Q: The target is glutaredoxin, a small redox protein, and the binder is a nanobody.

Target sequence: MSQVVVYSSDWCPYCMRAKALLEKKGVAFEEIKVDGKPQVRAEMAQKAGRTSVPQIWIGAKHIGGCDDLFALERAGKLDALLLV

Starting nanobody: QVQLVESGGGLVQPGGSLRLSCVASGFTLSPDDWYVDGWFRQAPGKEREGLSRIWDDPGGTTSYSDSVKGRFTISRDNAKNTVYLQMNSLKPEDTAVYYCARIMLDLIDLGDRVYWGQGTQVTVSS

Predicted starting complex, target first:
């Protein structure tokens, strides 16, 4: 099973959407909250190459944000990534 | 075509109460649709902050921010397509424009699926 990591903020609507998709698939994920933690947000931005939340990893693979996660689901590719 | 309309704002004294309504219209929902409704607010010069959420599950799961927990209550009347925010024990720091939002969680649409109302002003002042 691949480890899933989500950088998020508590009341970000796109963070809510991304987490809801993972929860619907029954996937446990580590949530790293950026609220009030500019150093954590800077570390996310360096790793992701993007400053916005959410940012999602499945194992070593950077998936991107909410739109990227949903694109994988729409293409039928997300389940395979989550299992490996 | 899709629309969220807030109402029930106004001027109220500290310690008072208001009930906000958010009427949703134009949504074509099926039993497979999954969404969450929420209340947010924005005071002048501040970032918009989340207050409360209600999911579309049969039990109506809710959550609250620490700033309003115990004072505000979210509820939904599905027959009227309306979400409410009951605000009690109002304080001057609750003064803001209040927005409702619907966050669609459906898996079949790749577009932007976060919808906002136009907002309703709440002013808490003696």

Which part of the target forms the site?

A: It comprises Asp10 and Trp11 in a loop, plus the helical residues Pro13, Tyr14, Met16, Arg17, Ala20, Leu21, Lys24, Phe70, Glu73 and Arg74. Numbering runs sequentially along each chain, without an antibody scheme. All structures and effects on binding here are computed predictions, not laboratory measurements. Each variant is compared with the reference, the best design up to that point.

Q: What does W34Y do in the binder's CDR1?

A: Trp34 rests against the target's Ala20 and Lys24. The change is predicted to strengthen binding, and this variant becomes the reference. Tyr34 has no steady contact with the target, so its own contacts do not explain the gain.

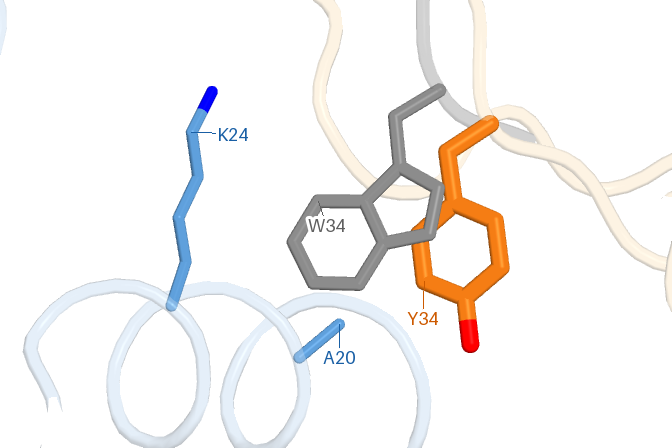
W34Y beside target Ala20 and Lys24, with the old side chain in gray, the new one in orange and target residues in blue. Throughout, dashed lines are the polar contacts of just the one model drawn; only those that persist from model to model count as bonds in the text.

Q: And I108T, in CDR3?

A: Ile108 lies against target Arg74 and hydrogen-bonds to it through its own backbone. Predicted binding is about the same, so isoleucine stays. Thr108 makes no lasting contact, which suggests that this reference depends little on that link.

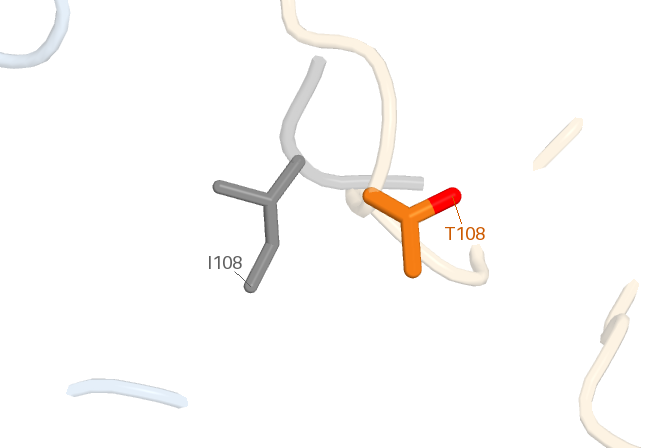
I108T, with the old binder laid onto the new pose and no target residue near enough to draw.

Q: What about Y34E?

A: Tyr34 has no consistent partner on the target. The variant is level by the score, and tyrosine is kept. Glu34 forms a salt bridge with target Lys24, but the attraction may only repay the cost of drawing both charges partly out of water.

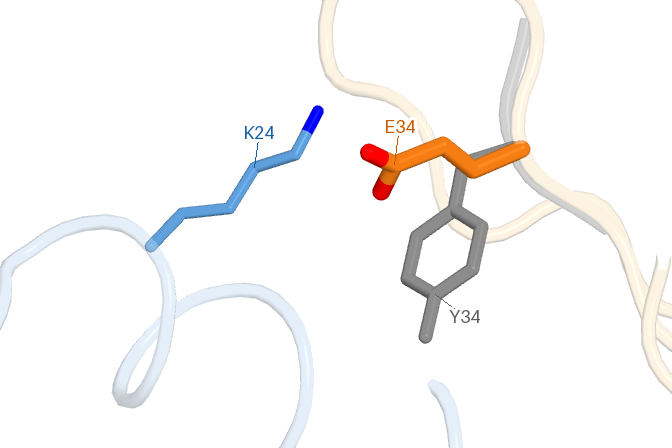
Y34E with target Lys24.

Q: How does L105Y fare in CDR3?

A: Leu105 sits against Met16, Arg17 and Ala20 on a target helix. The variant is a far poorer predicted binder and is dropped. It cannot be placed reliably on the target, so there are no new contacts to interpret. Possibly the large ring with its polar hydroxyl does not fit where leucine does.

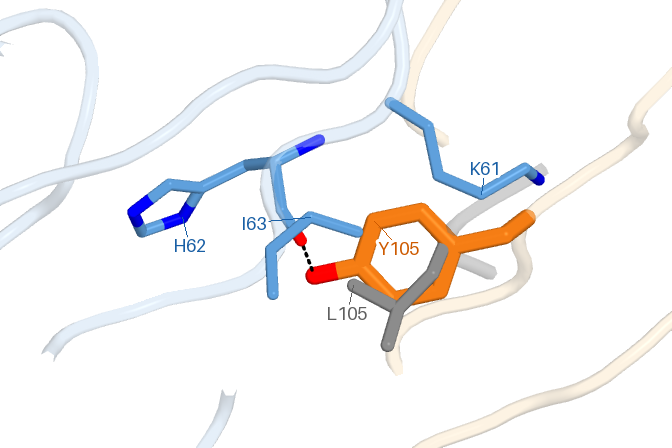
L105Y, with the old binder laid onto the new pose and target Lys61, His62 and Ile63 drawn.

Q: What happens next door, with D106L?

A: Asp106 only grazes the target's Arg17 and Lys24. This change is predicted to stabilize the complex greatly, and it joins W34Y in the reference. Leu106 settles against target Ala20, Leu21 and Lys24. Those two nonpolar side chains and the hydrocarbon stem of the lysine probably form a greasy patch, which leucine can cover and a short, charged aspartate cannot.

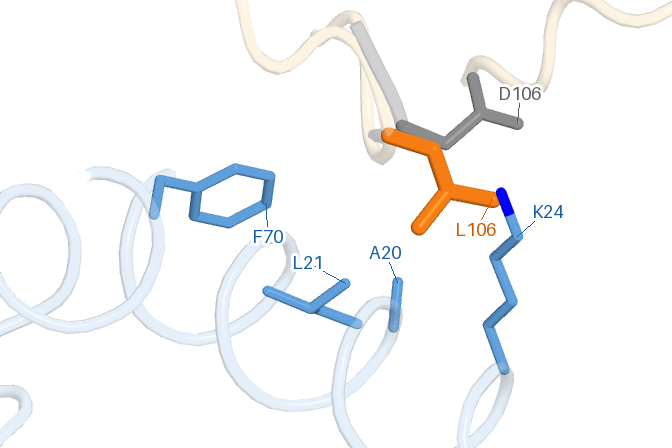
D106L among target Ala20, Leu21, Lys24 and Phe70.

Q: And L107P, one step along the loop?

A: In this reference, the backbone of Leu107 hydrogen-bonds to target Arg17. Proline is predicted to weaken binding severely and is not adopted. The modelled pose is too uncertain to show why. Proline restricts backbone angles and lacks an amide hydrogen, so it may distort this stretch of CDR3.

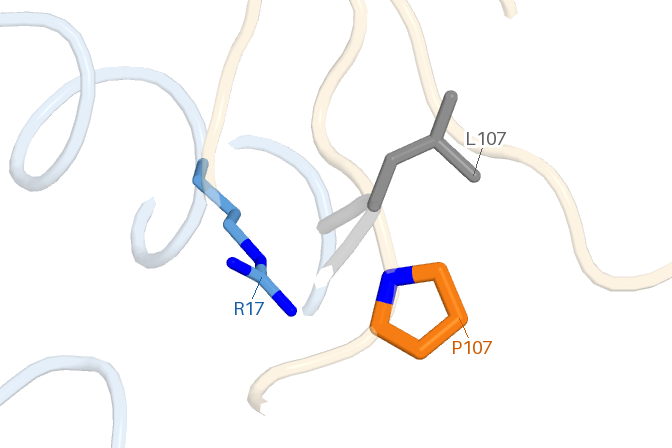
L107P near target Arg17, with the old binder laid onto the new pose.

Q: What does R113G do, later in CDR3?

A: The binder's Arg113 lies against the target's Arg17. The variant is a better predicted binder and becomes the reference. Gly113 hardly reaches Arg17, but binder Asp112 gains a backbone hydrogen bond to it. Asp112 also recovers the hydrogen bond and packing with target Tyr14 seen in the starting design, while binder Leu110 loses contact with target Arg74. Removing a positive charge beside Arg17 may ease repulsion, and glycine's flexibility may help Asp112 settle.

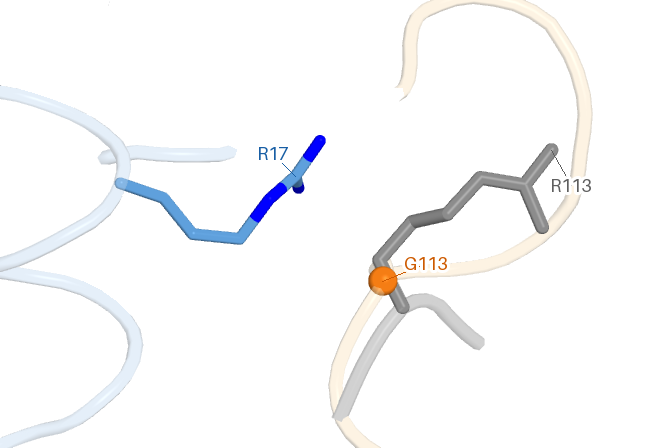
R113G with target Arg17.

Q: Turning to CDR2, what about R53Y?

A: Arg53 hydrogen-bonds to the backbone of target Asp10 and leans on Trp11 and Met16. The variant is inferior by the score, so arginine stays. Tyr53 still touches Trp11 and Met16 but lacks the hydrogen bond. Binder Val36 and Trp55 now reach Met16, and binder Phe40 reaches target Pro13, yet this added packing apparently cannot replace what arginine supplies.

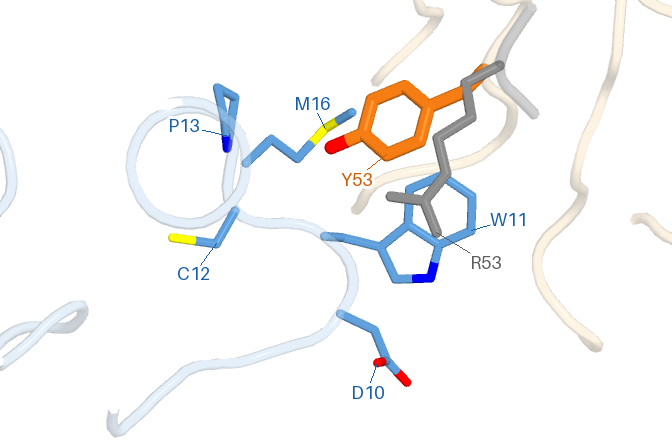
R53Y with target Asp10, Trp11, Cys12, Pro13 and Met16.

Q: How does L105K compare?

A: Leu105 covers target Met16, Arg17 and Ala20. Lysine is predicted to destabilize the complex greatly and is rejected. Lys105 keeps Met16 and Ala20 but loses Arg17. Elsewhere, binder Phe40 gains target Pro13, and binder Ile103 loses Met16. The likely trouble is a positive charge placed on a largely nonpolar surface, right beside the target's arginine.

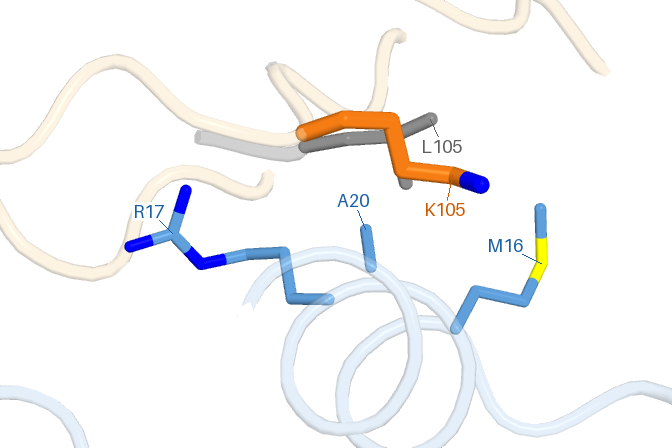
L105K with target Met16, Arg17 and Ala20.

Q: What about V114I, near the end of CDR3?

A: Val114 contacts target Pro13 and Tyr14. Predicted binding is essentially unchanged, and valine remains. Ile114 holds both contacts and also reaches target Arg17, so there seems to be room for the extra carbon but little reward for it.

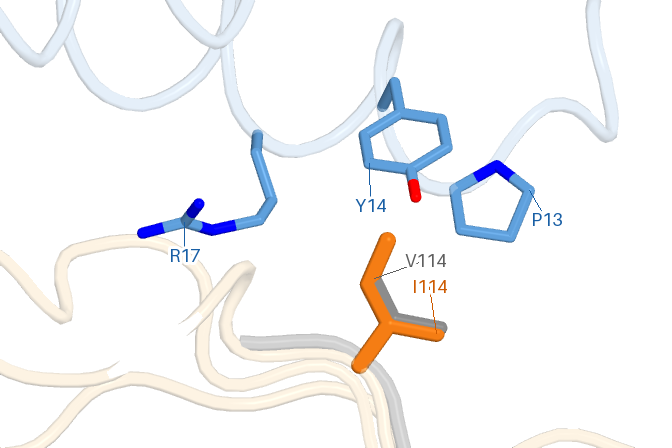
V114I with target Pro13, Tyr14 and Arg17.

Q: And L107E?

A: Leu107 meets target Arg17 through a backbone hydrogen bond. The variant is an equivalent predicted binder, leaving the reference as it is. Glu107 makes the same bond and adds no salt bridge, which suggests that the main chain does the work here.

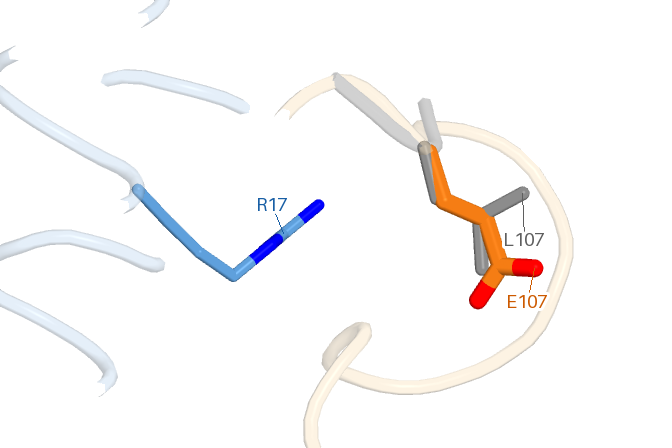
L107E with target Arg17.

Q: What does M104E do, also in CDR3?

A: Met104 likewise offers its backbone to target Arg17. The change is predicted to neither strengthen nor weaken binding appreciably, and it is not carried forward. Glu104 preserves the hydrogen bond, although binder Ile103 loses contact with target Met16. Again, the side chain appears to matter little.

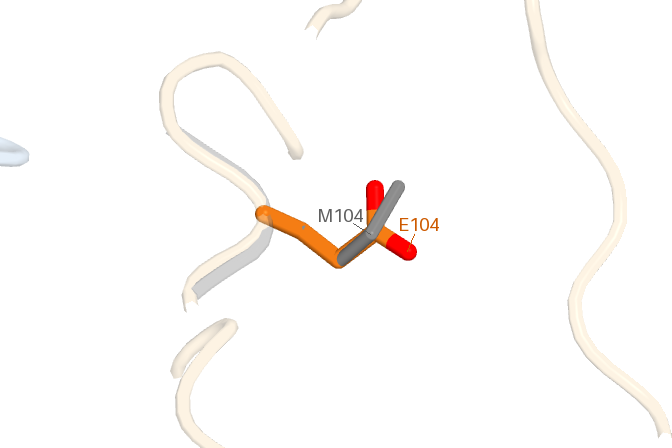
M104E, with no target residue close enough to be shown.

Q: Back in CDR2, how does R53F fare?

A: Arg53 links to the target's Asp10 backbone while touching Trp11 and Met16. With phenylalanine the design is a far poorer predicted binder, and the reference stands. Phe53 keeps Trp11 and Met16, and binder Val36, Phe40 and Trp55 gain the same contacts as with tyrosine. The missing hydrogen bond probably contributes, but the contacts do not explain why phenylalanine costs more than tyrosine.

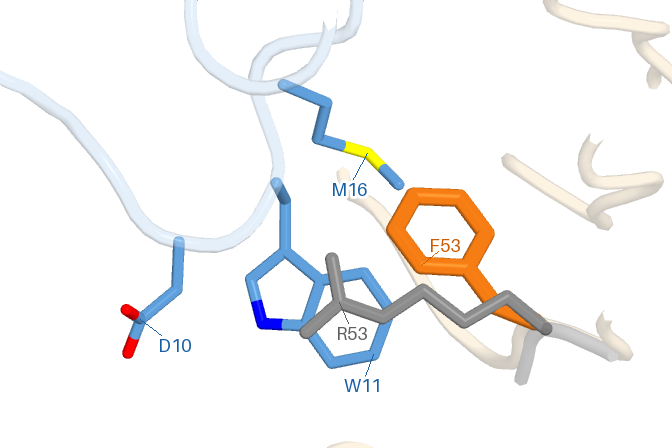
R53F with target Asp10, Trp11 and Met16.

Q: What about L105F?

A: Leu105 nestles against target Met16, Arg17 and Ala20. The change is predicted to weaken binding, so leucine is retained. Phe105 touches Met16 and Ala20 but not Arg17. Binder Phe40 gains target Pro13, while binder Ile103 and Leu106 lose target Met16 and Leu21, respectively. The ring may nudge its neighbours out of place, suggesting that shape matters here as well as hydrophobicity.

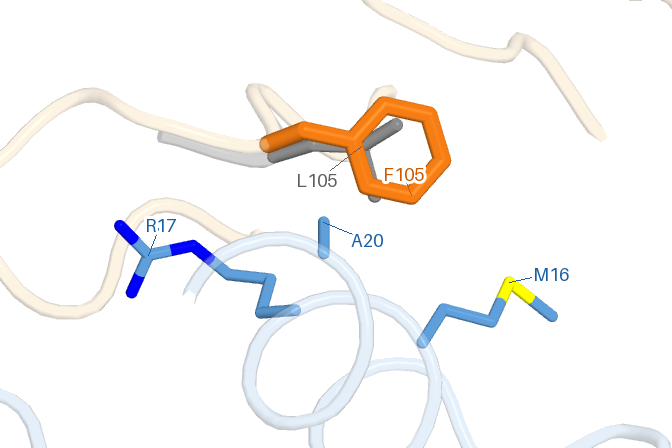
L105F with target Met16, Arg17 and Ala20.

Q: And L107V?

A: Leu107 contributes its backbone hydrogen bond to target Arg17. By the score the variant is comparable, and it is not adopted. Val107 retains the bond, while binder Ile103 slips away from target Met16. Since leucine, glutamate and valine all serve and proline does not, the requirement is probably a suitable backbone shape.

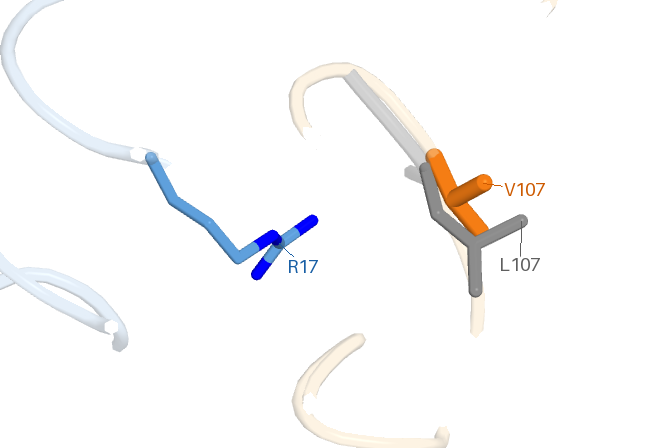
L107V with target Arg17.

Q: What happens with a small polar residue, in R53S?

A: Arg53 spans target Trp11 and Met16 and bonds to the Asp10 backbone. Serine is predicted to destabilize the complex and is set aside. Ser53 merely brushes Trp11, and binder Ile103 loses Met16. Serine can donate a hydrogen bond, but it is presumably too short to reach Asp10.

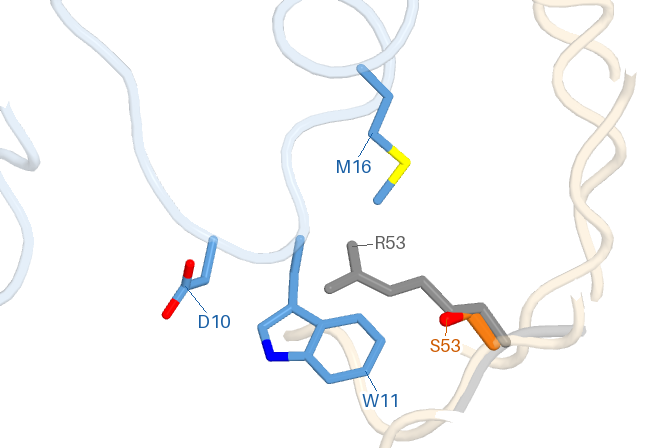
R53S with target Asp10, Trp11 and Met16.

Q: And R53A?

A: This replaces the same arginine, with its contacts to target Asp10, Trp11 and Met16. The result is a poorer predicted binder, so Arg53 stays. Ala53 touches only Trp11, and binder Ile103 again loses Met16. Every replacement tried here lacks the bond to Asp10, which points to the value of a long side chain ending in hydrogen-bond donors.

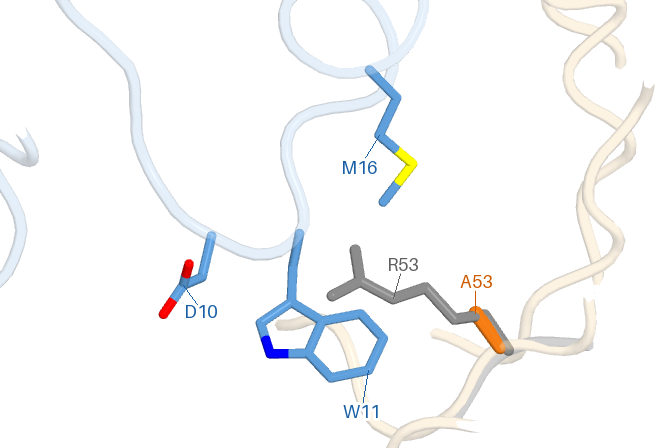
R53A with target Asp10, Trp11 and Met16.

Q: Which design comes out best overall?

A: It is W34Y/D106L/R113G, a far better predicted binder than the start, with a confidently modelled interface.

Its sequence is: QVQLVESGGGLVQPGGSLRLSCVASGFTLSPDDYYVDGWFRQAPGKEREGLSRIWDDPGGTTSYSDSVKGRFTISRDNAKNTVYLQMNSLKPEDTAVYYCARIMLLLIDLGDGVYWGQGTQVTVSS

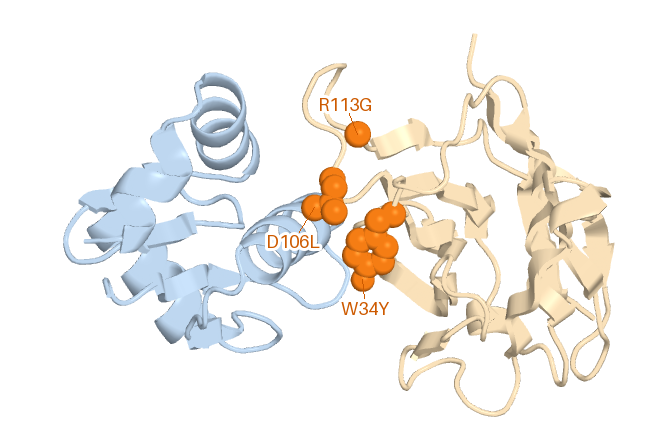
The whole final complex, with the target in pale blue, the binder in pale orange and the W34Y/D106L/R113G side chains as orange spheres.

Q: What does this target want from a binder?

A: The predictions favor aliphatic CDR3 side chains along the target's helices. Leucine is preferred at binder position 105, against Met16, Arg17 and Ala20, and at 106, against Ala20, Leu21 and Lys24. They also favor binder Arg53, which reaches the target's Asp10 backbone while lying on Trp11 and Met16.

Target Arg17 is held by the backbones of binder residues 104, 107 and 112, with Asp112 also bonding to target Tyr14, and glycine is preferred to arginine at neighbouring position 113. Binder Phe40 and Ser65 meet target Trp11, and binder Ile103 and Trp116 meet Pro13, though no variant tests them.

The predictions disfavor aromatic rings or lysine at binder position 105, aspartate at 106, proline at 107, aromatic or small residues at 53, and tryptophan at 34. An added contact is not enough in itself, since neither the salt bridge from Glu34 nor the longer reach of Ile114 improves predicted binding.